The target is a DUF814 domain-containing protein from a Lentisphaerota bacterium; the sequence shown may be only one domain of it.

Target sequence: MKPNPITVTFWKYDLGDGWEAWAGKTEVDNDLVSFRLAHPEDFWFHINGLPGSHVILKFTGDTEDKPEPTRQLKDAAAIAAYHSKARNAGNVAVTCTKAKFVSKPKGAKPGSVQVRQTNNLKAKPAIPKPPTDAKIILEYD

Starting binder, a nanobody, numbered sequentially along the chain: EVQLVESGGGLVQAGESLRLSCAASGSLSSDAPMGWYRQPPGKQREGVAAITGEGIKMYAESVKGRFAISKANAKNTVYLQMNSLRPEDTAVYYCKVHSGSKIYWGQGTQVTVSS

Predicted complex (target, then binder):
């Protein structure tokens, strides 16, 4: 008997030039976005020191080489700040790294992670446009 | 350097099935996920299904229960079994591999579902 499928839900933002930001909706969705949906080379964002969504910046465009994300990095950081306890703040620090440098310590609560190789970005909480609600169905064999 | 060779597209009537194949060759990361995207007419390319090196299968909600992804590990080949096809499944279907810092796409195969 196969296990029941797991639905991962997230906000999806089209940031242009083939870049999308995916923000987890719940603590469980955050873990799934970070550890199941993210490619190791995707950028990963989280508000510094406060509760908030895990946000990945993923290239979904059609070119073999990814264009350099400049505005998209700033937008993803602002989205992470928006989907956090800092939503109504001015400029805040947002952690940015690659998904491969995000790990789940044994026994950690949902949404809690360790990170390495980080940069801090300053961002004011904002979204560039309304997101779409997205779902991906996971099946384990 | 990775090459992707797709096959299995075609013209079918609603309710019928197709099976797409994508054979990958060259140097792949051992855990590189493989999957399928599609681009419907006049729309952005969207994810359809993917399979990880560990065998976890991922599906867009729109294809849940109708499409099945699988992988023949010995051949580095992924398959997409598409059952109960609908006109809205009409698209160019692309195989994708994200290995290391590079994204590899196949040339695409047309799937057309008429009512």
């Amino acid at each position: 008997m196969k296990p029941n499928p797991i639905t991962v839900t997230f906000w999806k933002y089209d940031l242009g030039d083939g870049w999308e930001a995916w923000a987890g909706k719940t603590e469980v969705d955050n873990d799934l976005v970070s550890f199941r949906l993210a490619h190791p080379e995707d950028f990963w964002f989280h508000i510094n020191g406060l509760p908030g969504s895990h946000v990945i910046l993923k290239f979904t465009g059609d070119t073999e080489d990814k264009p350099e994300p400049t505005r998209q990095l700033k937008d993803a950081a602002a989205i992470a700040a928006y989907h956090s306890k800092a939503r109504n703040a001015g400029n805040v620090a947002v952690t940015c790294t690659k998904a491969k440098f995000v790990s789940k310590p044994k026994g950690a609560k949902p949404g809690s992670v360790q990170v390495r190789q980080t940069n801090n970005l300053k961002a004011k909480p904002a979204i560039p446009k309304p997101p779409t609600d997205a779902k991906i169905i996971l099946e384990y064999d | 350097e990775v090459q992707l060779v797709e096959s299995g597209g075609g013209l079918v009537q609603a309710g019928e099935s197709l099976r797409l194949s994508c054979a990958a060759s060259g140097s792949l990361s051992s855990d590189a996920p493989m999957g399928w995207y599609r681009q419907p007419p006049g729309k952005q390319r969207e994810g359809v299904a993917a399979i990880t090196g560990e065998g976890i299968k991922m599906y867009a909600e729109s294809v849940k229960g109708r499409f099945a992804i699988s992988k023949a590990n010995a051949k580095n080949t992924v398959y997409l079994q598409m059952n109960s096809l609908r006109p809205e499944d009409t698209a160019v279907y692309y195989c994708k591999v994200h290995s290391g810092s590079k994204i590899y796409w196949g040339q695409g195969t047309q799937v057309t579902v008429s009512s």

Every structure and every effect on binding described here comes from computation; none has been measured in an experiment.

The first design carries His98Leu/Gly100Ser/Ser101Gln, three substitutions in CDR3. It is predicted to be strongly deleterious, so the starting nanobody remains the best design so far. In that nanobody, His98 packs on the target's His39 and hydrogen-bonds to it, while Gly100 and Ser101 only graze the target near Glu41. Leucine cannot make a side-chain hydrogen bond, which may be part of the problem. The model does not settle on a reliable placement for the new design, however, so its contacts cannot be read, and the three substitutions cannot be told apart.

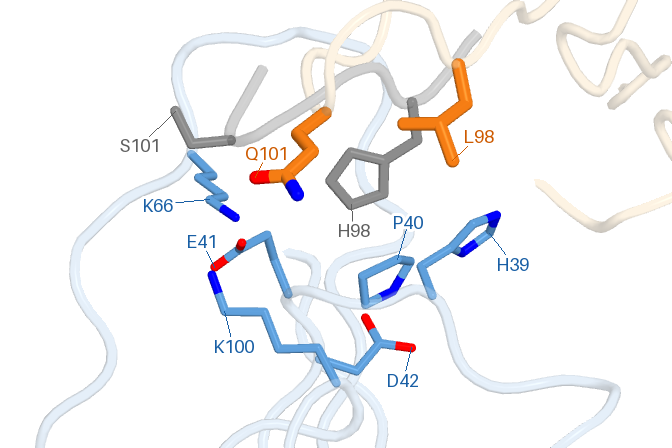
Close-up of His98Leu and Ser101Gln, with the old side chains in gray, the new ones in orange and target residues including His39, Glu41 and Lys66 in blue. Dashes in these pictures mark polar contacts in a single prediction; some don't hold up in repeat predictions, and the text doesn't count them.

Next come Ile56Tyr/Lys57Arg in CDR2 and Tyr104Glu in CDR3. This design is predicted to bind far more weakly, and the best design so far is unchanged. Ile56 packs on the target's Arg36 and Tyr140, Lys57 pairs with the target's Glu139 backbone to backbone, and Tyr104 has no lasting contact. The target offers several acidic residues near CDR3, including Glu64 and Asp65, so a new negative charge at 104 may be unwelcome. That is only a suspicion: the binding pose is uncertain, and the substitutions were made together.

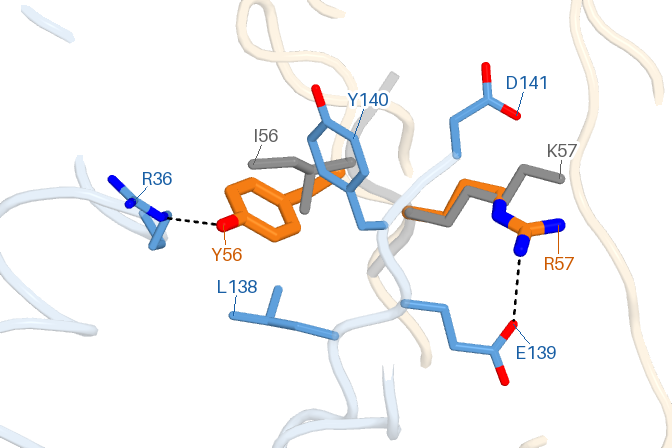
Close-up of Ile56Tyr and Lys57Arg, with the target's Arg36, Leu138, Glu139, Tyr140 and Asp141.

Another design combines Ile56Val in CDR2 with Gly100Arg/Lys102Gly in CDR3. The modelled interaction gets much weaker, and the starting nanobody stays in place. Ile56Val trims a side chain that packs on the target's Arg36 and Tyr140. Gly100Arg puts a large charged side chain where there was none. Lys102Gly removes the lysine that forms a salt bridge with the target's Asp65, and glycine has no charge with which to replace it. Losing that charge pair may contribute, but no dependable pose emerges to confirm it, and the other two substitutions could matter as much.

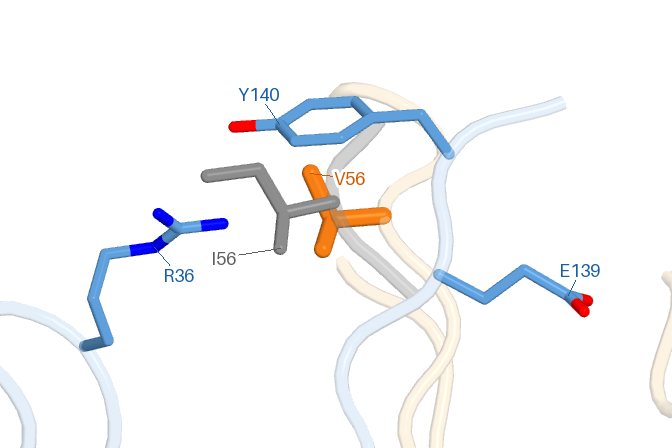
Close-up of Ile56Val beside the target's Arg36, Glu139 and Tyr140.

The following design carries Pro33Trp in CDR1 and Glu54Asp in CDR2. It is predicted to be strongly beneficial and becomes the best design so far, so both substitutions are carried forward. Pro33 packs only on the target's His39; Trp33 reaches across Leu37, Ala38, His39 and Pro40. The large aromatic side chain probably suits this stretch because it can cover more of it. Residue 54 has no steady target contact before or after, so nothing visible credits the aspartate, though its effect is not isolated. Elsewhere, the binder's Ile56 now packs on the target's Leu138, and its Met58 on Ile136.

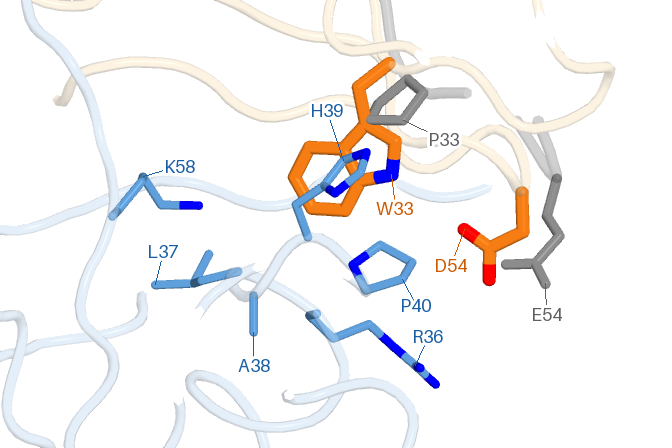
Close-up of Pro33Trp and Glu54Asp, with the target's Arg36, Leu37, Ala38, His39 and Pro40.

Tyr59His is a single substitution in CDR2. It gives a poorer predicted binder, and tyrosine is kept. Tyr59 forms a backbone-to-backbone hydrogen bond with the target's Ile137 and packs on the target's Glu139. His59 retains the first contact, which does not depend on the side chain, but loses the second. Ile56 also stops packing on the target's Leu138. Histidine's smaller, more polar ring is perhaps less able to provide the packing that tyrosine supplied.

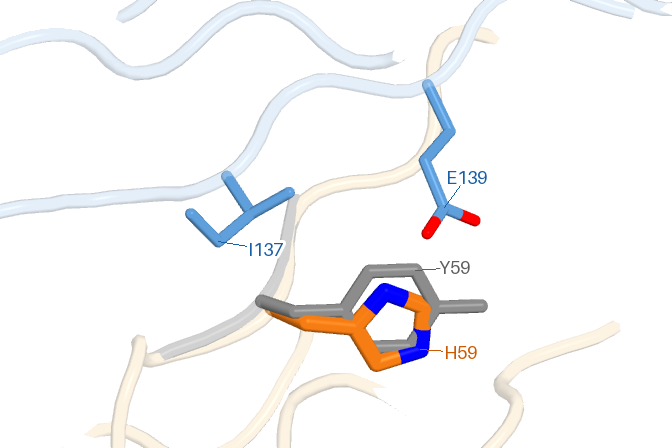
Close-up of Tyr59His, with the target's Ile137 and Glu139.

Trp33Tyr in CDR1 is now joined by His98Tyr/Gly100Tyr in CDR3. The design is predicted to be deleterious, and the best design so far stands. Tyr33 packs only on the target's His39, giving up Leu37, Ala38 and Pro40. Tyr98 packs on His39 and Pro40 but loses the hydrogen bond that the backbone of residue 98 made to His39, and Tyr100 finds no steady partner. The binder's Lys64 gains a salt bridge with the target's Glu139, yet the overall prediction still falls. Tyrosine's smaller ring system may explain the reduced coverage at position 33, although three substitutions share the result.

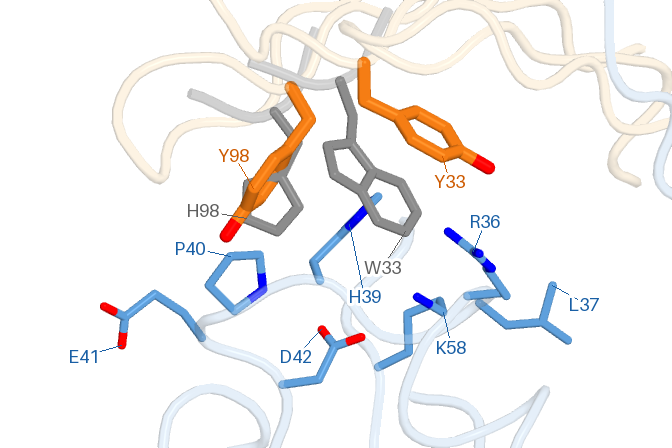
Close-up of Trp33Tyr and His98Tyr, with the target's Leu37, His39, Pro40 and Glu41.

Position 59 in CDR2 returns with Tyr59Phe alone. This substitution is predicted to be beneficial, and Phe59 joins the best design so far. It keeps both of tyrosine's contacts: the backbone pairing with the target's Ile137 and the packing on the target's Glu139. The binder's Trp105 also begins to pack on the target's Glu64. The lost hydroxyl had no recorded partner on the target, so a plain hydrophobic ring may simply be the better fit here.

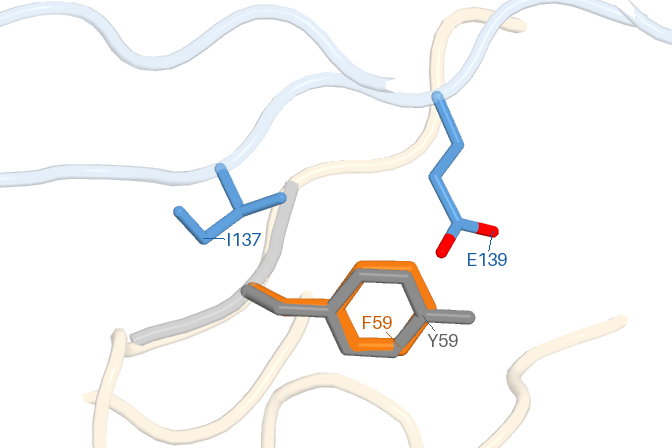
Close-up of Tyr59Phe, with the target's Ile137 and Glu139.

Lys57His in CDR2 is tried with Gly100Asn/Ile103His in CDR3. Together they are predicted to be strongly deleterious, and none is retained. Lys57 has a salt bridge with the target's Asp141; His57 still packs there and on Glu139, but the salt bridge is gone. Asn100 makes no steady contact. Ile103 packs on the target's Phe59 and Lys66, whereas His103 shifts to Thr63. Swapping a hydrophobic side chain for a polar one beside Phe59 is a plausible cost. Packing by Trp33 on Pro40 and by Arg45 on Asp62 disappears too, so the damage cannot be pinned on one substitution.

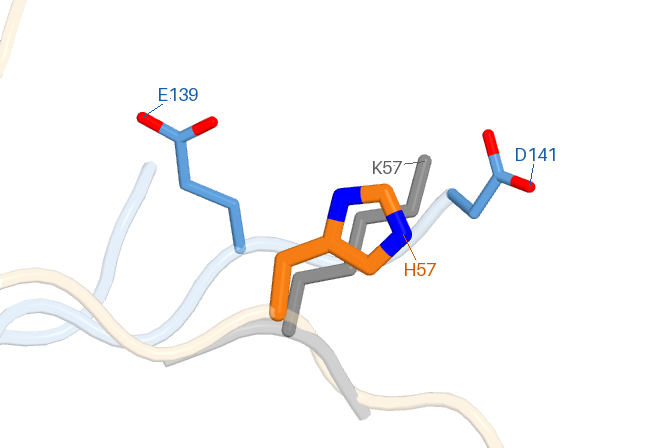
Close-up of Lys57His, with the target's Glu139 and Asp141.

Two neighbors in CDR2 change next: Lys57Leu/Met58Lys. The resulting design is a far poorer predicted binder, and the best design so far is untouched. Lys57 sits by the target's acidic Glu139 and Asp141, while Met58 packs on the hydrophobic Leu37, Ile136 and Leu138. The pair of substitutions reverses this arrangement, placing a hydrophobic side chain near the acids and a charge among the hydrophobic residues. That mismatch is a reasonable explanation, though the pose is unreliable and the two effects are not separated.

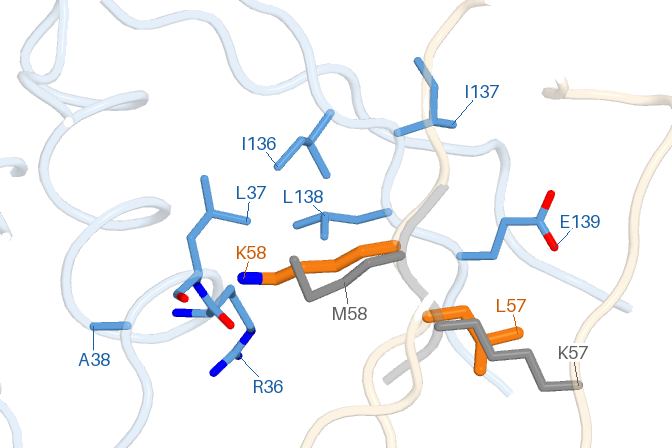
Close-up of Met58Lys and Lys57Leu laid onto the earlier design's pose, with the target's Leu37, Ile136, Leu138 and Glu139.

Lys57Arg now appears on its own. It is predicted to be neutral, and lysine stays. Arg57 keeps the backbone pairing and packing with the target's Glu139, forms salt bridges with Glu139 and Asp141, and adds a side-chain hydrogen bond to the backbone of Tyr140. Against these gains, Trp33 loses its packing on the target's Pro40. Since both side chains are positively charged, the exchange may preserve most of what matters; the additional contacts bring no predicted advantage.

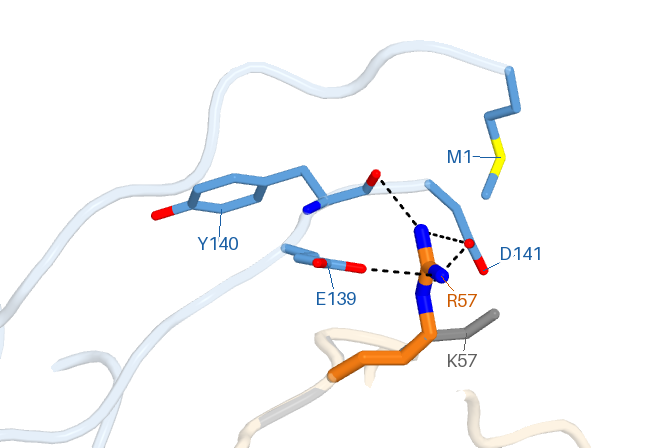
Close-up of Lys57Arg, with the target's Glu139, Tyr140 and Asp141.

Trp33Tyr in CDR1, Phe59Val in CDR2 and Ile103His in CDR3 form the next combination. The modelled interaction gets much weaker, and all three are dropped. Tyr33 gains a side-chain hydrogen bond to the backbone of the target's Ala38 but no longer packs on Leu37 or Pro40. Val59 retains the listed contacts with Ile137 and Glu139. His103 keeps the target's Phe59 but loses Lys66. Reduced hydrophobic bulk at several places may add up, yet the shares of the individual substitutions remain unknown.

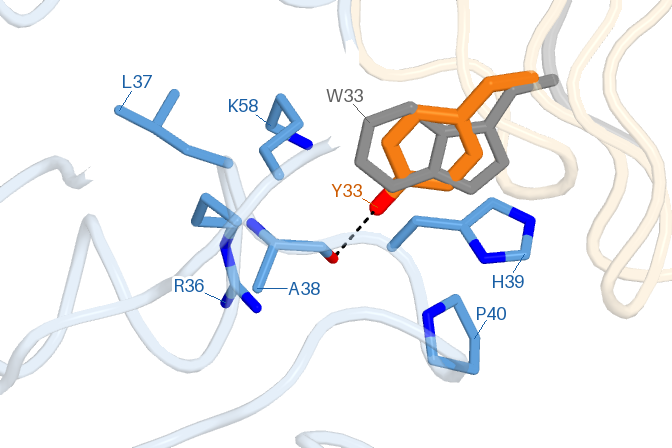
Close-up of Trp33Tyr, with the target's Leu37, Ala38, His39 and Pro40.

Lys96Arg tests the start of CDR3. This design is predicted to bind about as tightly as the best design so far, which is left as it was. Lys96 only skims the target's Phe59; the side chain of Arg96 hydrogen-bonds to that residue's backbone. At the same time, Trp33 loses its packing on the target's Pro40. Charge is conserved, and the small gain and loss may roughly cancel.

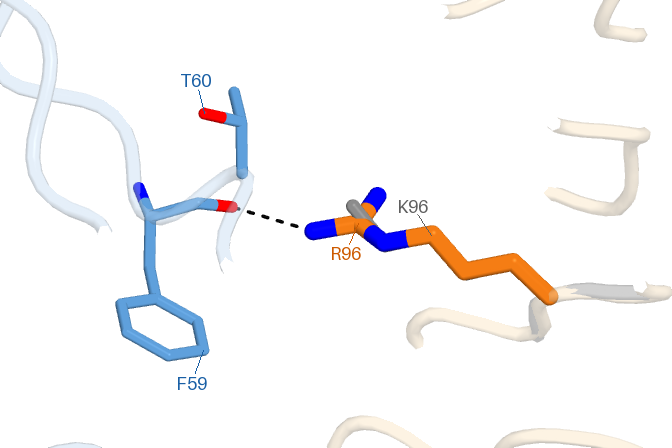
Close-up of Lys96Arg, with the target's Phe59 and Thr60.

Lys57Asn in CDR2 is combined with Ser99Thr/Tyr104Lys in CDR3. The design is predicted to be beneficial, and all three substitutions enter the best design so far. Asn57 keeps its backbone pairing and packing with the target's Glu139 and exchanges the salt bridge with Asp141 for a hydrogen bond. Thr99, like Ser99, has no steady contact. Tyr104 scarcely meets the target's Glu64, whereas Lys104 forms a salt bridge with it. This new pairing of opposite charges is the most visible candidate for the gain, but the substitutions were not tested separately.

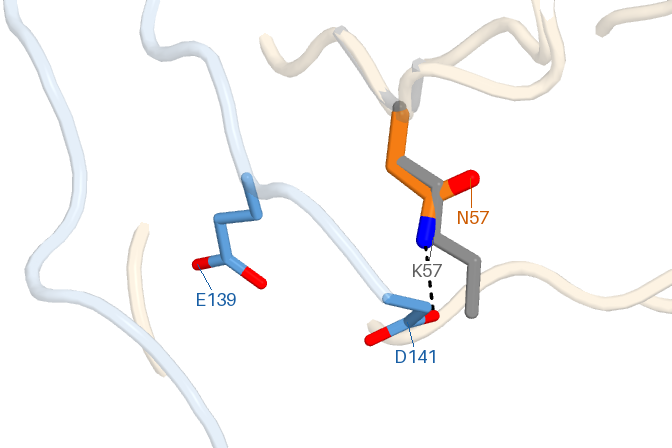
Close-up of Lys57Asn, with the target's Glu139 and Asp141.

Trp33Phe in CDR1, Asn57Arg in CDR2 and Lys104Tyr in CDR3 are introduced together. The result is a poorer predicted binder, and the best design so far keeps its tryptophan, asparagine and lysine. Phe33 packs on the target's Ala38 and His39 but not on Leu37 or Pro40. Arg57 regains salt bridges, with Glu139 and Asp141, while Tyr104 gives up the one with Glu64. The smaller aromatic ring at 33 and the missing charge at 104 may together outweigh the gains at 57, although no single substitution can be blamed.

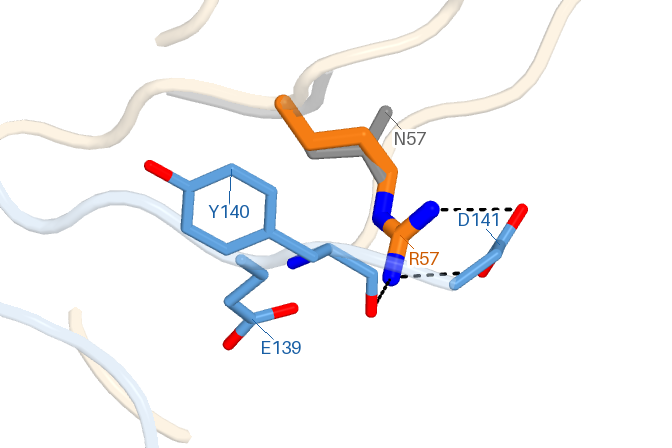
Close-up of Asn57Arg, with the target's Glu139, Tyr140 and Asp141.

Phe59Thr in CDR2 is paired with Gly100Tyr/Lys104Arg in CDR3. This combination is predicted to be strongly deleterious and is not carried forward. Thr59 keeps the backbone pairing with the target's Ile137 but loses the packing on Glu139, as might be expected of a smaller, more polar side chain. Tyr100 gains a hydrogen bond to the target's Lys100. Arg104, despite its positive charge, hardly meets Glu64, and the salt bridge disappears. Again, the three contributions are entangled.

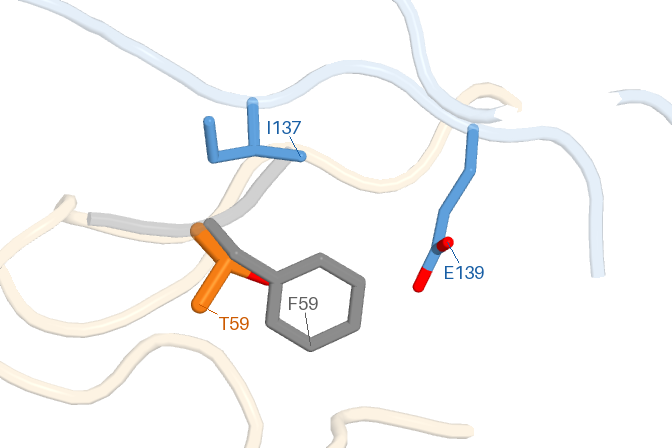
Close-up of Phe59Thr, with the target's Ile137 and Glu139.

Ile56Gln is a lone substitution in CDR2. It is predicted to be deleterious, and isoleucine remains. Gln56 still packs on the target's Arg36, Leu138 and Tyr140, and its side chain even hydrogen-bonds to Arg36. The contacts alone therefore do not account for the decline. One possible reason is that a polar amide pays a price for being buried where a hydrophobic side chain does not.

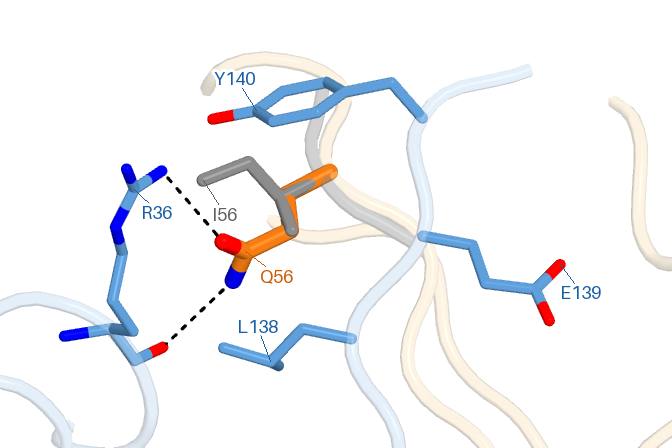
Close-up of Ile56Gln, with the target's Arg36, Leu138 and Tyr140.

Ser101Arg, in CDR3, is also made alone. It is predicted to be neutral, and serine is retained. Ser101 lightly touches the target's Glu41 and Lys66; Arg101 packs on Glu41. The arginine might be drawn to that acid, but no salt bridge is recorded, and the closer contact brings no predicted improvement.

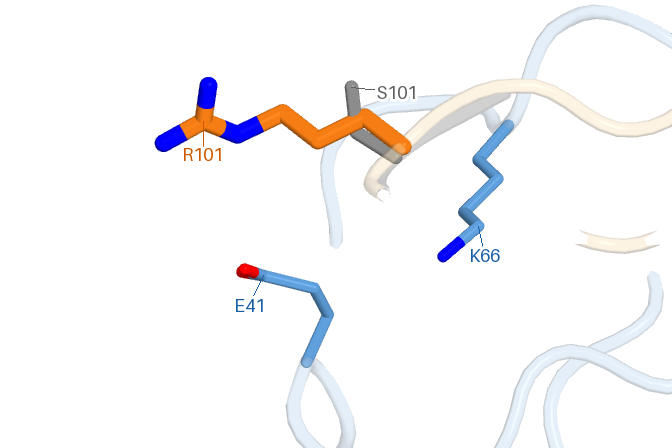
Close-up of Ser101Arg, with the target's Glu41 and Lys66.

The overall best is therefore the design that gained Lys57Asn/Ser99Thr/Tyr104Lys on top of Pro33Trp/Glu54Asp and Tyr59Phe. It is predicted to bind far more tightly than the starting nanobody.

Final sequence: EVQLVESGGGLVQAGESLRLSCAASGSLSSDAWMGWYRQPPGKQREGVAAITGDGINMFAESVKGRFAISKANAKNTVYLQMNSLRPEDTAVYYCKVHTGSKIKWGQGTQVTVSS

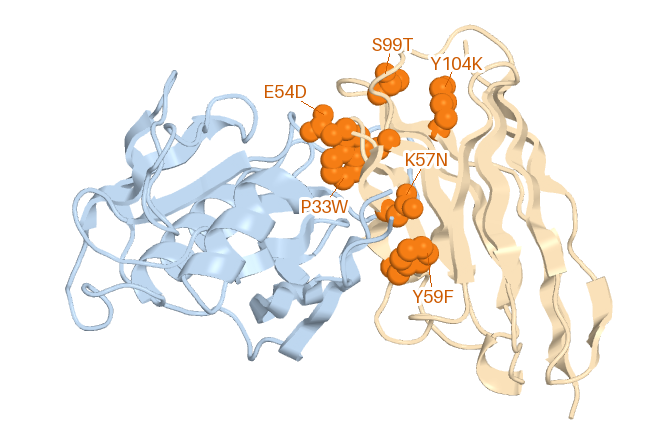
The whole final complex, with the target in pale blue, the binder in pale orange and the side chains that differ from the start as orange spheres.

What this target wants, as far as the predictions show, is a hydrophobic core with well-placed polar partners around it. At position 33, they favor tryptophan, which spans the target's Leu37 to Pro40; tyrosine and phenylalanine cover less, though they were tried only in combinations. Position 59 favors phenylalanine: on its own it improves on tyrosine, while histidine is worse. Valine and threonine there appear only in poor combinations. Isoleucine suits position 56, where glutamine alone is unfavorable, and methionine at 58 fits the hydrophobic patch formed by Leu37, Ile136 and Leu138.

Around that core, position 57 accepts lysine or arginine about equally beside the target's Glu139 and Asp141, and asparagine also works within an improved combination. Lysine at 104 can pair with Glu64, but arginine did not reproduce that salt bridge. His98 and Ile103 are best left alone for now, since every design that changes either is predicted to be worse, always with other substitutions present. The same caution applies to Gly100. Arginine at 96 or 101 is tolerated without benefit. The predictions advise against shrinking the aromatic side chain at 33, placing polar side chains at 56 or 59, and assuming that an extra hydrogen bond or salt bridge will by itself make a better binder.